Engineer: The target is a response regulator receiver domain-containing protein from Desulfacinum: MRWIYVVDDSPLFVNRVREVVDEFPDAALLGMSNNLKDAWMEIREWKPDIVVVDLQLGEESGLVLLHRIKKELPDMRVIMTTGSLFPQYRKQCLQAGADGFVSKGGDPAQELVQALRACMKG

The starting nanobody, numbered sequentially along its chain, is: QVQLQESGGGLVQAGGSLRLSCAASGSISNIRSVTWYRQAPGKQREWVATMYPRGITIYASSVEGRFTLSRDNAKNTVYLQMNSLKPEDTAVYYCNLLRDKRLYWGQGTQVTVSS

Predicted complex (target, then binder):
């Protein structure tokens, strides 16, 4: 069983992640949060296998969480998501150590399936 | 170890209401999430709603505005209030509880909505 944690302030997108994860027989949502403080506290305590993190959480950057995870919990996989279609965000997230990237503006379900499959192969 | 029992199902006419209960044998104060699923005959199991810590609840679009999750810690029980029921809501409803990275399932309760 692979445990997935979602950090996003959009209920619509969290529902989308729930729907995609439910199609994986060996994956389940461990939890969700809509801000970095609660996310970091719960991720450290519950140690999910995969975290899906929105790049922009109100005035905060999800890259802060990505950096903390890769420094302190290096076995944890991180998929970054964004509503922006600018290609530089994909490169920026991957260069920062993200294990996957999903654009909400394209086909986020298909991109999320692909990113999850890649993280579960490890 | 946690054991779950659903109750409150039954036969109801369209437009009516039911409240499903999911009672746990242990305390629910340390529960990571409580989820309701439903499964109609010959169909895949469908997610209905989930309650997460700190009052976060999310609902499937097919039930949003009609169904409400709540919990009573004193009774170790989670409720699914179902209003404005439709024949399409006919299914066996299962509660699912996440604690300590383990999923616990109830046995299910039948809901039948007549037209």

Analyst: Every structure and outcome here is computed, and none has been confirmed by experiment.

Engineer: Binder Arg54, in CDR2, forms salt bridges with target Asp38 and Glu42. Which way does p.Arg54Ser move binding?

Analyst: Neither way, by prediction, so the starting design remains the current lead. Serine makes no lasting contact, which suggests those bridges add little net benefit here.

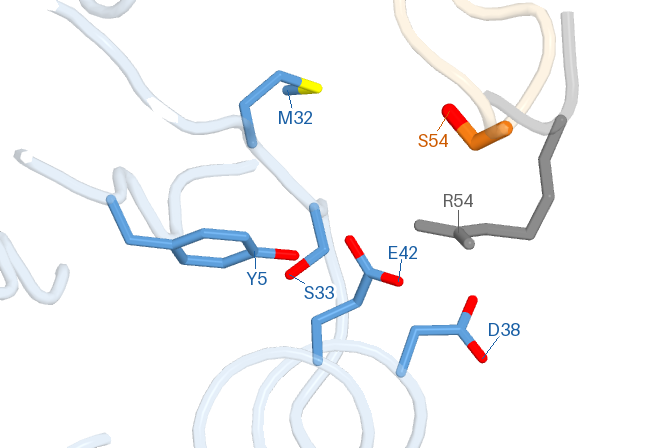
The p.Arg54Ser site near target Asp38 and Glu42, with the old side chain gray, the new one orange and target residues blue. These views use one predicted model apiece and draw its polar contacts as dashes; the text follows the consensus of the predictions, so the two can differ.

Engineer: In CDR1, Arg32 pairs with target Glu42 and touches Trp46. In CDR2, Tyr52 lies against target Gly31 and Met32 and hydrogen-bonds to Arg18. Should p.Arg32Met with p.Tyr52Ser leave binding intact or change it?

Analyst: Change it, much for the worse, in the model. No reliable pose emerges. Losing the ring may matter, but the substitutions cannot be separated.

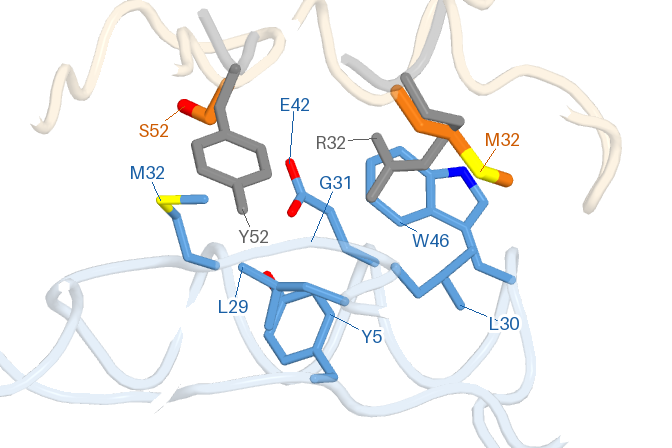
Substitutions p.Arg32Met and p.Tyr52Ser near target Gly31, Met32, Glu42 and Trp46.

Engineer: Might p.Arg32Asn alone, replacing that same Glu42 partner, bind more poorly?

Analyst: No; it is predicted to bind far better and becomes the current lead. Asn32 rests against target Leu30 and Trp46, and binder Pro53 now reaches Trp46. A neutral side chain probably suits this hydrophobic patch better than a long, charged one.

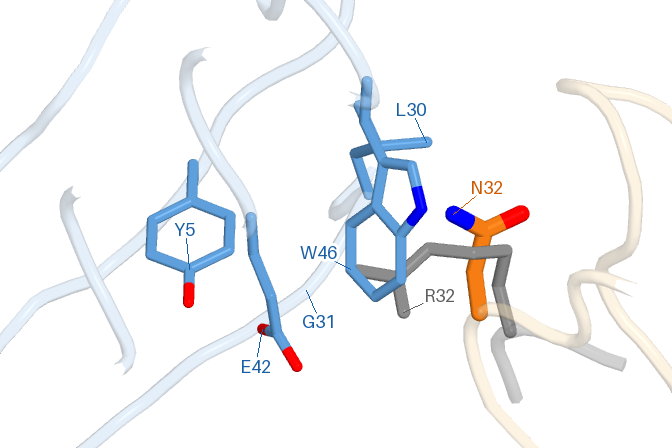
Substitution p.Arg32Asn near target Leu30, Glu42 and Trp46.

Engineer: Asn32 touches target Leu30 and Trp46, while Tyr52 covers Gly31 and Met32. What direction does binding take with p.Asn32Asp and p.Tyr52Lys?

Analyst: Sharply downward, by prediction, with no trustworthy pose. Either new charge could be costly against these largely nonpolar surfaces.

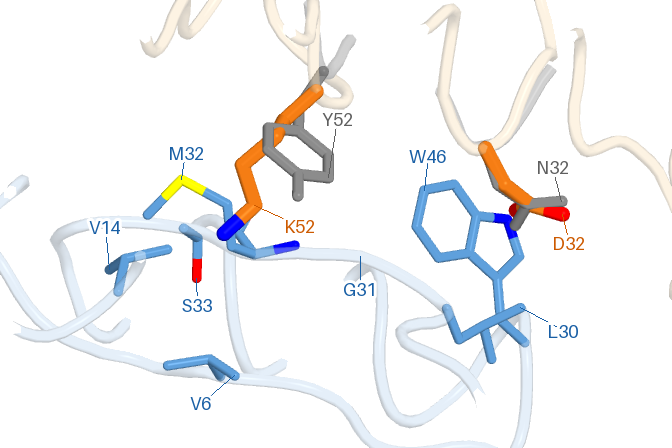
Substitutions p.Asn32Asp and p.Tyr52Lys, overlaid on the earlier pose, near target Leu30, Gly31, Met32 and Trp46.

Engineer: Arg54 now bridges only to target Glu42, and Tyr52 still covers Gly31 and Met32. Does p.Tyr52Ser with p.Arg54Asp preserve or alter binding?

Analyst: Predicted binding becomes much worse, and the placement is uncertain. The ring is gone and an acid would face acidic target residues; either could be responsible.

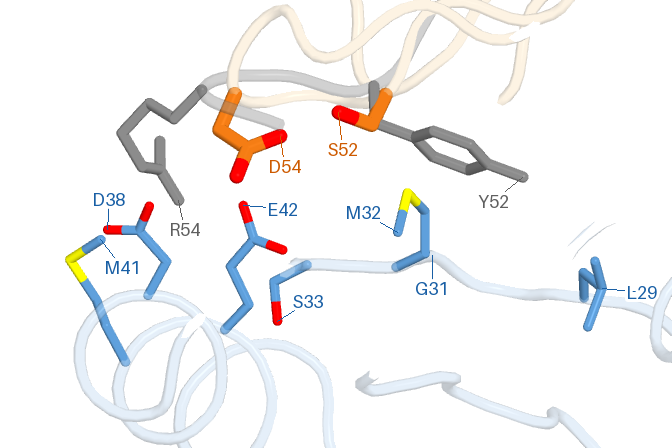
Substitutions p.Tyr52Ser and p.Arg54Asp, overlaid on the earlier pose, near target Met32, Asp38 and Glu42.

Engineer: Near that Glu42 bridge, CDR2's Ile56 touches target Met32. Could p.Arg54Phe with p.Ile56Leu weaken binding?

Analyst: Yes, much poorer binding is expected. Phe54 meets target Asp38, Met41 and Glu42, and Leu56 meets Met32 and Ser33. The ring may shield the acids from water without balancing their charge, though leucine could contribute.

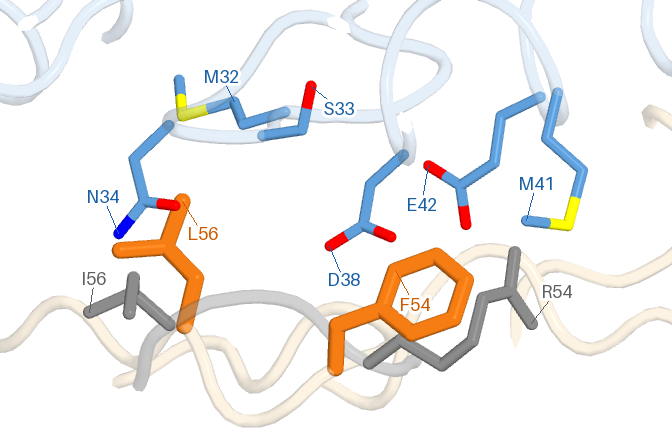
Substitutions p.Arg54Phe and p.Ile56Leu near target Met32, Asp38, Met41 and Glu42.

Engineer: CDR3's Lys101 lies along target Trp3 and Leu30 and hydrogen-bonds to the backbone of Trp46 and Lys47. Which way does binding go with p.Lys101Tyr plus p.Tyr52Met, at the Gly31 and Met32 contact?

Analyst: Steeply downward, in the model, without a dependable pose. Two contact sites change together, so neither can be singled out.

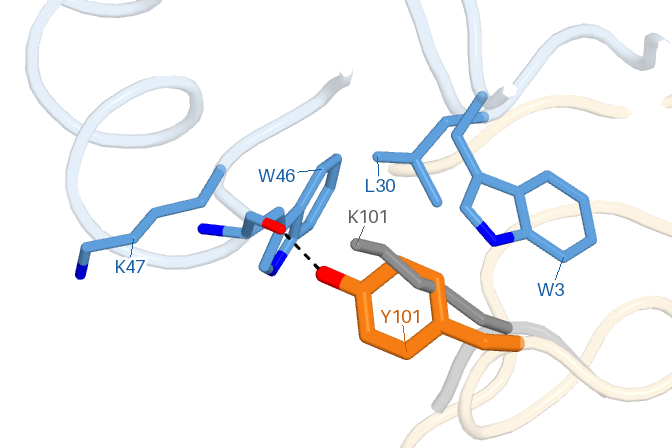
Substitution p.Lys101Tyr near target Trp3, Leu30, Trp46 and Lys47.

Engineer: Asn32 and CDR2's Pro53 both touch target Trp46. Would p.Asn32Phe with p.Pro53Ala leave binding intact?

Analyst: Yes, it is predicted to stay about the same, and the current lead stands. Phe32 meets target Leu30 and Trp46, and Ala53 still meets Trp46. Position 32 apparently has room for a large neutral residue.

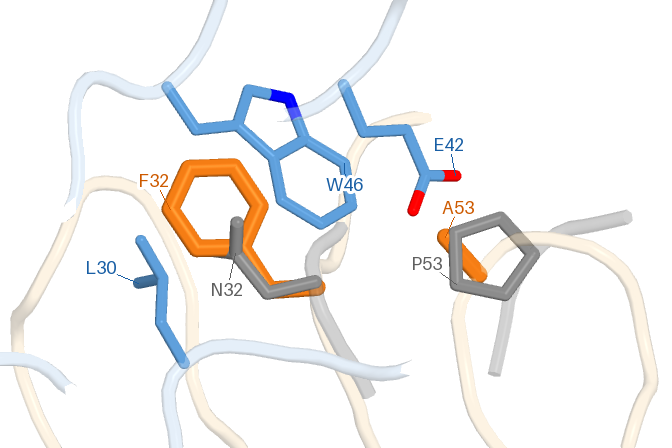
Substitutions p.Asn32Phe and p.Pro53Ala near target Leu30 and Trp46.

Engineer: Might p.Arg54Pro, at the Glu42 bridge, and p.Lys101Arg, beside target Trp3 and Leu30, give poorer binding?

Analyst: Yes, that is the prediction. Pro54 only grazes target Asp38. Arg101 keeps Trp3 and the backbone bonds but loses Leu30. Binder Ile56 gains target Ser33 while Pro53 leaves Trp46, so proline may be reshaping CDR2.

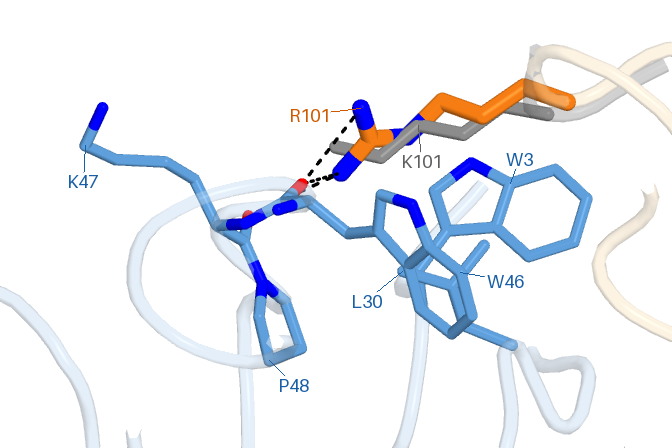
Substitution p.Lys101Arg near target Trp3, Leu30, Trp46 and Lys47.

Engineer: Pro53 touches target Trp46, while CDR3's Asp100 has no stable contact. What is the direction for p.Pro53Phe with p.Asp100Asn?

Analyst: Upward: predicted binding improves, and this mutant becomes the current lead. Phe53 lies against Trp46, and Asn100 makes no stable contact. Aromatic packing is a plausible reason, but removing a negative charge could also help.

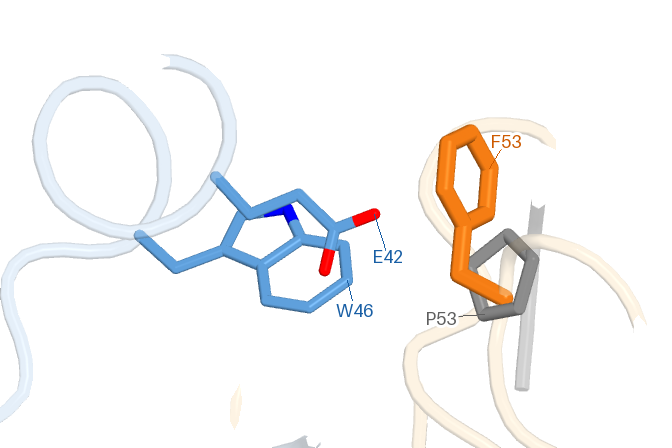
Substitution p.Pro53Phe near target Glu42 and Trp46.

Engineer: Here Arg54 bridges to both target Asp38 and Glu42, and Asn32 touches Leu30 and Trp46. Do p.Asn32Thr and p.Arg54Gln change binding?

Analyst: Much for the worse, by prediction. Thr32 keeps Trp46 and hydrogen-bonds to the Leu30 backbone, while Gln54 hydrogen-bonds to Glu42. Those bonds may not repay the lost charge pairing or Leu30 packing.

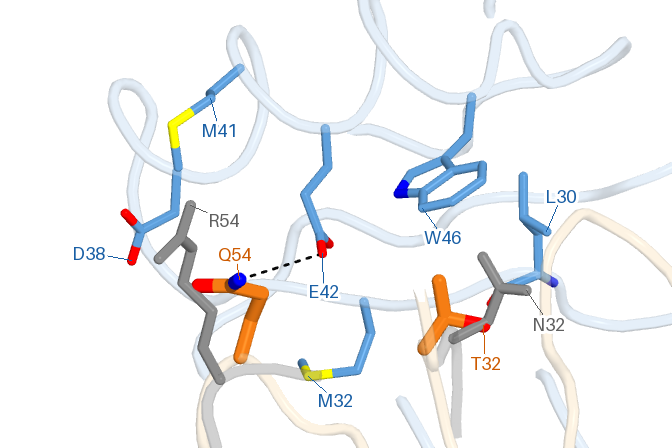
Substitutions p.Asn32Thr and p.Arg54Gln near target Leu30, Asp38, Glu42 and Trp46.

Engineer: Might p.Arg54His with p.Lys101Tyr, replacing the residues that pair with the target's acids and its Trp46 and Lys47 backbone, bind more poorly?

Analyst: Yes, far poorer binding is expected. His54 touches target Asp38 and hydrogen-bonds to Glu42, which Phe53 also reaches. Tyr101 keeps Trp3, Leu30 and the Trp46 bond, but loses the Lys47 bond. Giving up two positive charges and their pairings may explain it.

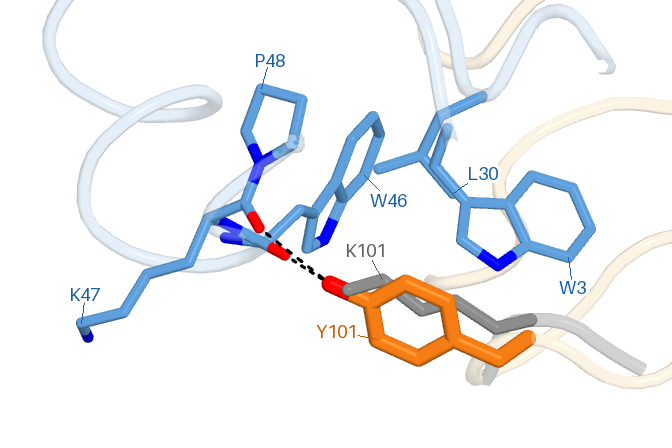
Substitution p.Lys101Tyr near target Trp3, Leu30, Trp46 and Lys47.

Engineer: Tyr52 covers target Gly31 and Met32, and Ile56 touches Met32. Which way do p.Tyr52Phe and p.Ile56Asp take binding?

Analyst: Upward, in the model, so both enter the current lead. Phe52 adds target Val14 and Leu29, while Asp56 still touches Met32. Without its hydroxyl the ring may settle better among nonpolar residues, though its effect is not isolated.

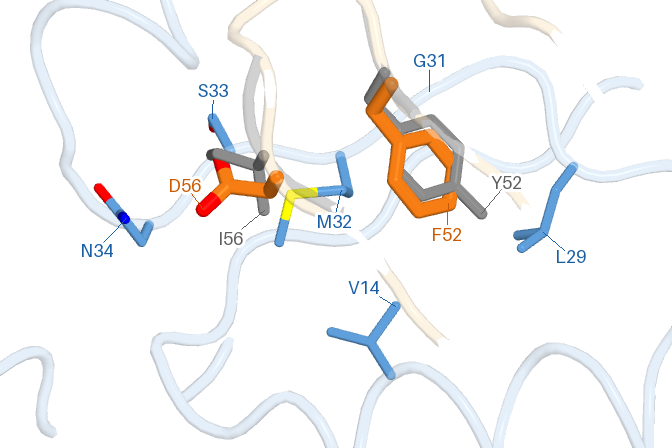
Substitutions p.Tyr52Phe and p.Ile56Asp near target Val14, Leu29, Gly31 and Met32.

Engineer: Asp56 touches target Met32, and CDR3's Leu98 touches Trp3 and Leu30. Should p.Asp56Asn with p.Leu98Val preserve or alter binding?

Analyst: Preserve it, by prediction, so neither is adopted. Asn56 adds a hydrogen bond to target Asn34. Val98 keeps only Trp3, which binder Leu103 now also touches. Gains and losses may cancel.

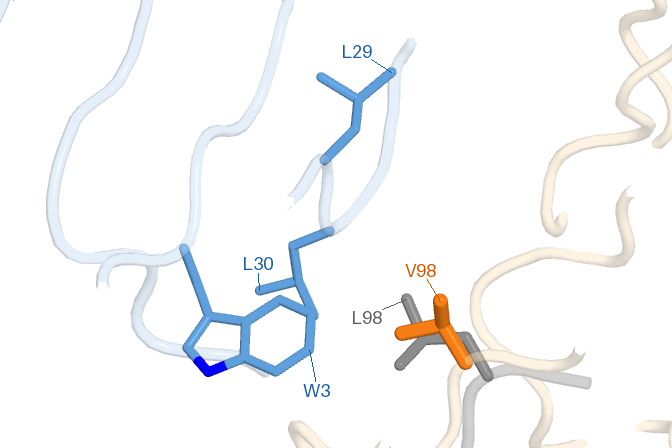
Substitution p.Leu98Val near target Trp3 and Leu30.

Engineer: CDR2's Ile58 rests on target Pro11, Val14 and Asn15. Could p.Ile58Pro weaken binding?

Analyst: Yes, a large loss is predicted. Pro58 retains only Val14, Phe52 loses Val14, and Arg54 loses Asp38, despite a new bond from binder Tyr59's backbone to target Asn15. Proline probably both covers less of this helix and disturbs the loop.

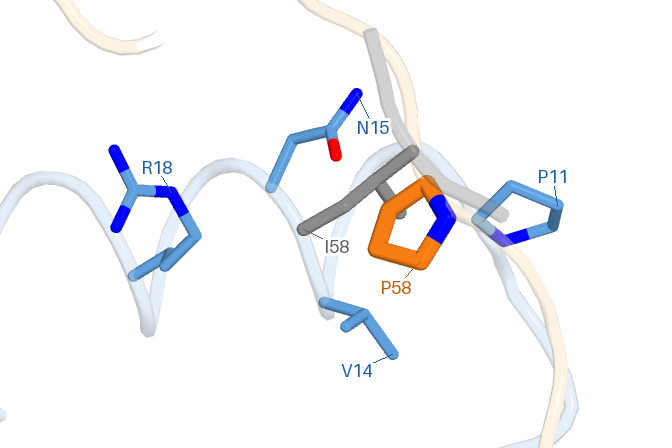
Substitution p.Ile58Pro near target Pro11, Val14, Asn15 and Arg18.

Engineer: Neither CDR1's Ser33 nor CDR3's Leu103 steadily contacts the target in the current lead. What direction follows p.Ser33Leu with p.Leu103Gln?

Analyst: Upward: binding is expected to improve, making this the current lead. Leu33 reaches target Leu29, while Gln103 has no steady contact. Extended hydrophobic coverage is the likelier reason, though the two are not separated.

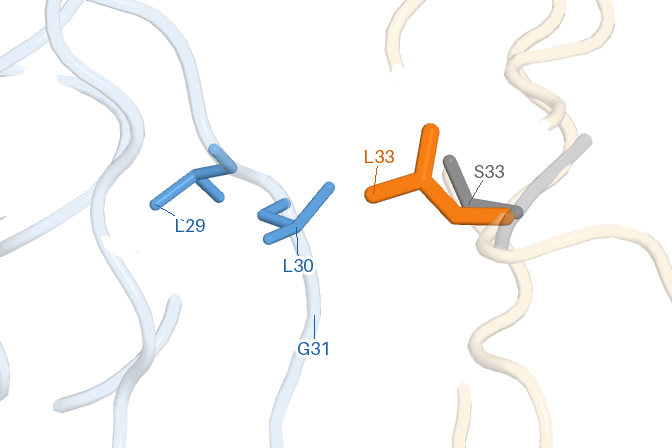
Substitution p.Ser33Leu near target Leu29, Leu30 and Gly31.

Engineer: Asp56 still touches target Met32, and Leu98 touches Trp3 and Leu30. Does p.Asp56Tyr with p.Leu98Val leave binding intact?

Analyst: Roughly intact, in the model, and the current lead stays. Tyr56 adds target Pro11, and Leu33 picks up Leu30 as Val98 releases it. Ile58 loses Pro11 and Val14, and Lys101 its Trp46 bond. Contacts seem mainly redistributed.

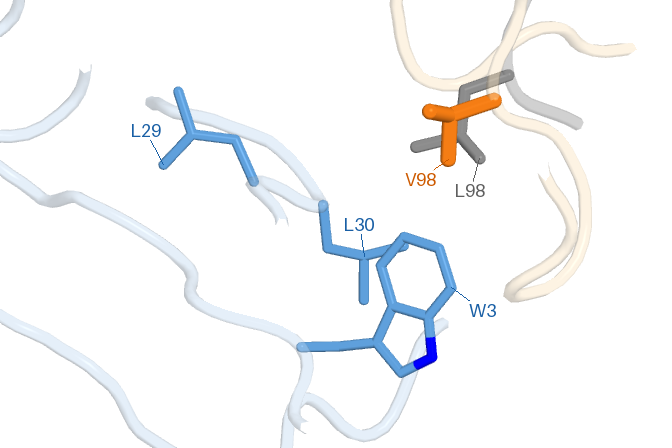
Substitution p.Leu98Val near target Trp3, Leu29 and Leu30.

Engineer: Phe53 lies against target Trp46, and Arg54 bridges to Asp38 and Glu42. Might p.Phe53Ile with p.Arg54Ser bind more poorly?

Analyst: Yes, poorer binding is expected. Ile53 keeps Trp46, while Ser54 only brushes target Met32. Serine was tolerated in the starting design, so the lost ring may be responsible, or the bridges may matter more now.

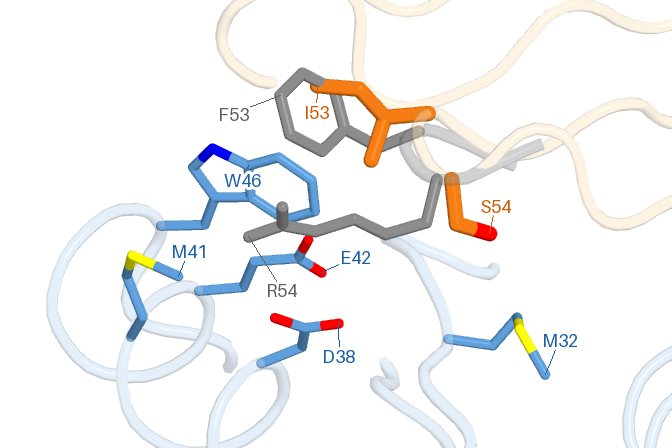
Substitutions p.Phe53Ile and p.Arg54Ser near target Asp38, Glu42 and Trp46.

Engineer: Phe52 contacts target Val14, Leu29, Gly31 and Met32, while CDR2's Thr57 grazes Pro11. Which way does p.Phe52Leu with p.Thr57Trp move binding?

Analyst: Strongly downward, by prediction. Leu52 keeps only Met32, and Trp57 finds no stable partner. Neighbors make some new contacts, but Asp56 loses target Met32 and Ile58 loses Asn15 and Arg18. Leucine may underfill the ring's site, or tryptophan may displace the loop.

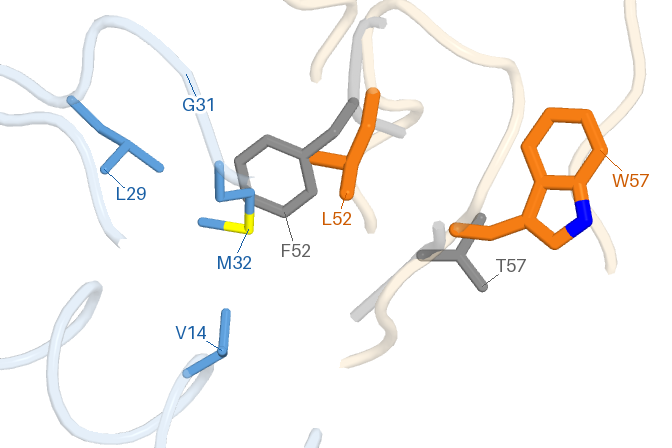
Substitutions p.Phe52Leu and p.Thr57Trp near target Val14, Leu29, Gly31 and Met32.

Engineer: Which design is best overall?

Analyst: The one carrying p.Arg32Asn, p.Ser33Leu, p.Tyr52Phe, p.Pro53Phe, p.Ile56Asp, p.Asp100Asn and p.Leu103Gln. It has a confidently modelled interface and far better predicted binding than the start: QVQLQESGGGLVQAGGSLRLSCAASGSISNINLVTWYRQAPGKQREWVATMFFRGDTIYASSVEGRFTLSRDNAKNTVYLQMNSLKPEDTAVYYCNLLRNKRQYWGQGTQVTVSS

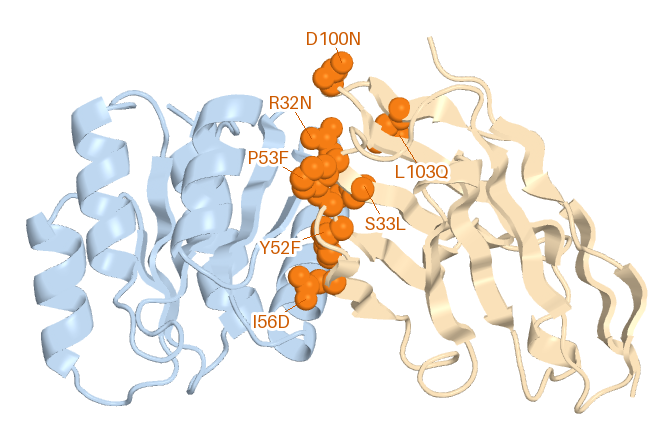
The final complex, with the target pale blue, the binder pale orange and side chains differing from the start as orange spheres.

Engineer: What does this target want from a binder?

Analyst: The predictions favor nonpolar coverage of target Leu29 through Met32 and Trp46. That means a neutral residue such as asparagine at binder position 32, the best-isolated gain, and Leu33, Phe52 and Phe53, each of which arrived with another substitution. Ile58 and framework Trp47 cover the target helix around Asn15 and Arg18, while Leu98 and Lys101 cover Trp3 and Leu30, the lysine also bonding to the target backbone.

They favor keeping Arg54 opposite target Asp38 and Glu42, although serine was tolerated early. Position 56 appears permissive, and 98 accepts valine in the pairs tried. They disfavor proline at 58, and every mutant with a nonaromatic residue at 52, or a replacement for Lys101, fared worse, though always alongside a second substitution. Added hydrogen bonds alone do not signal better predicted binding.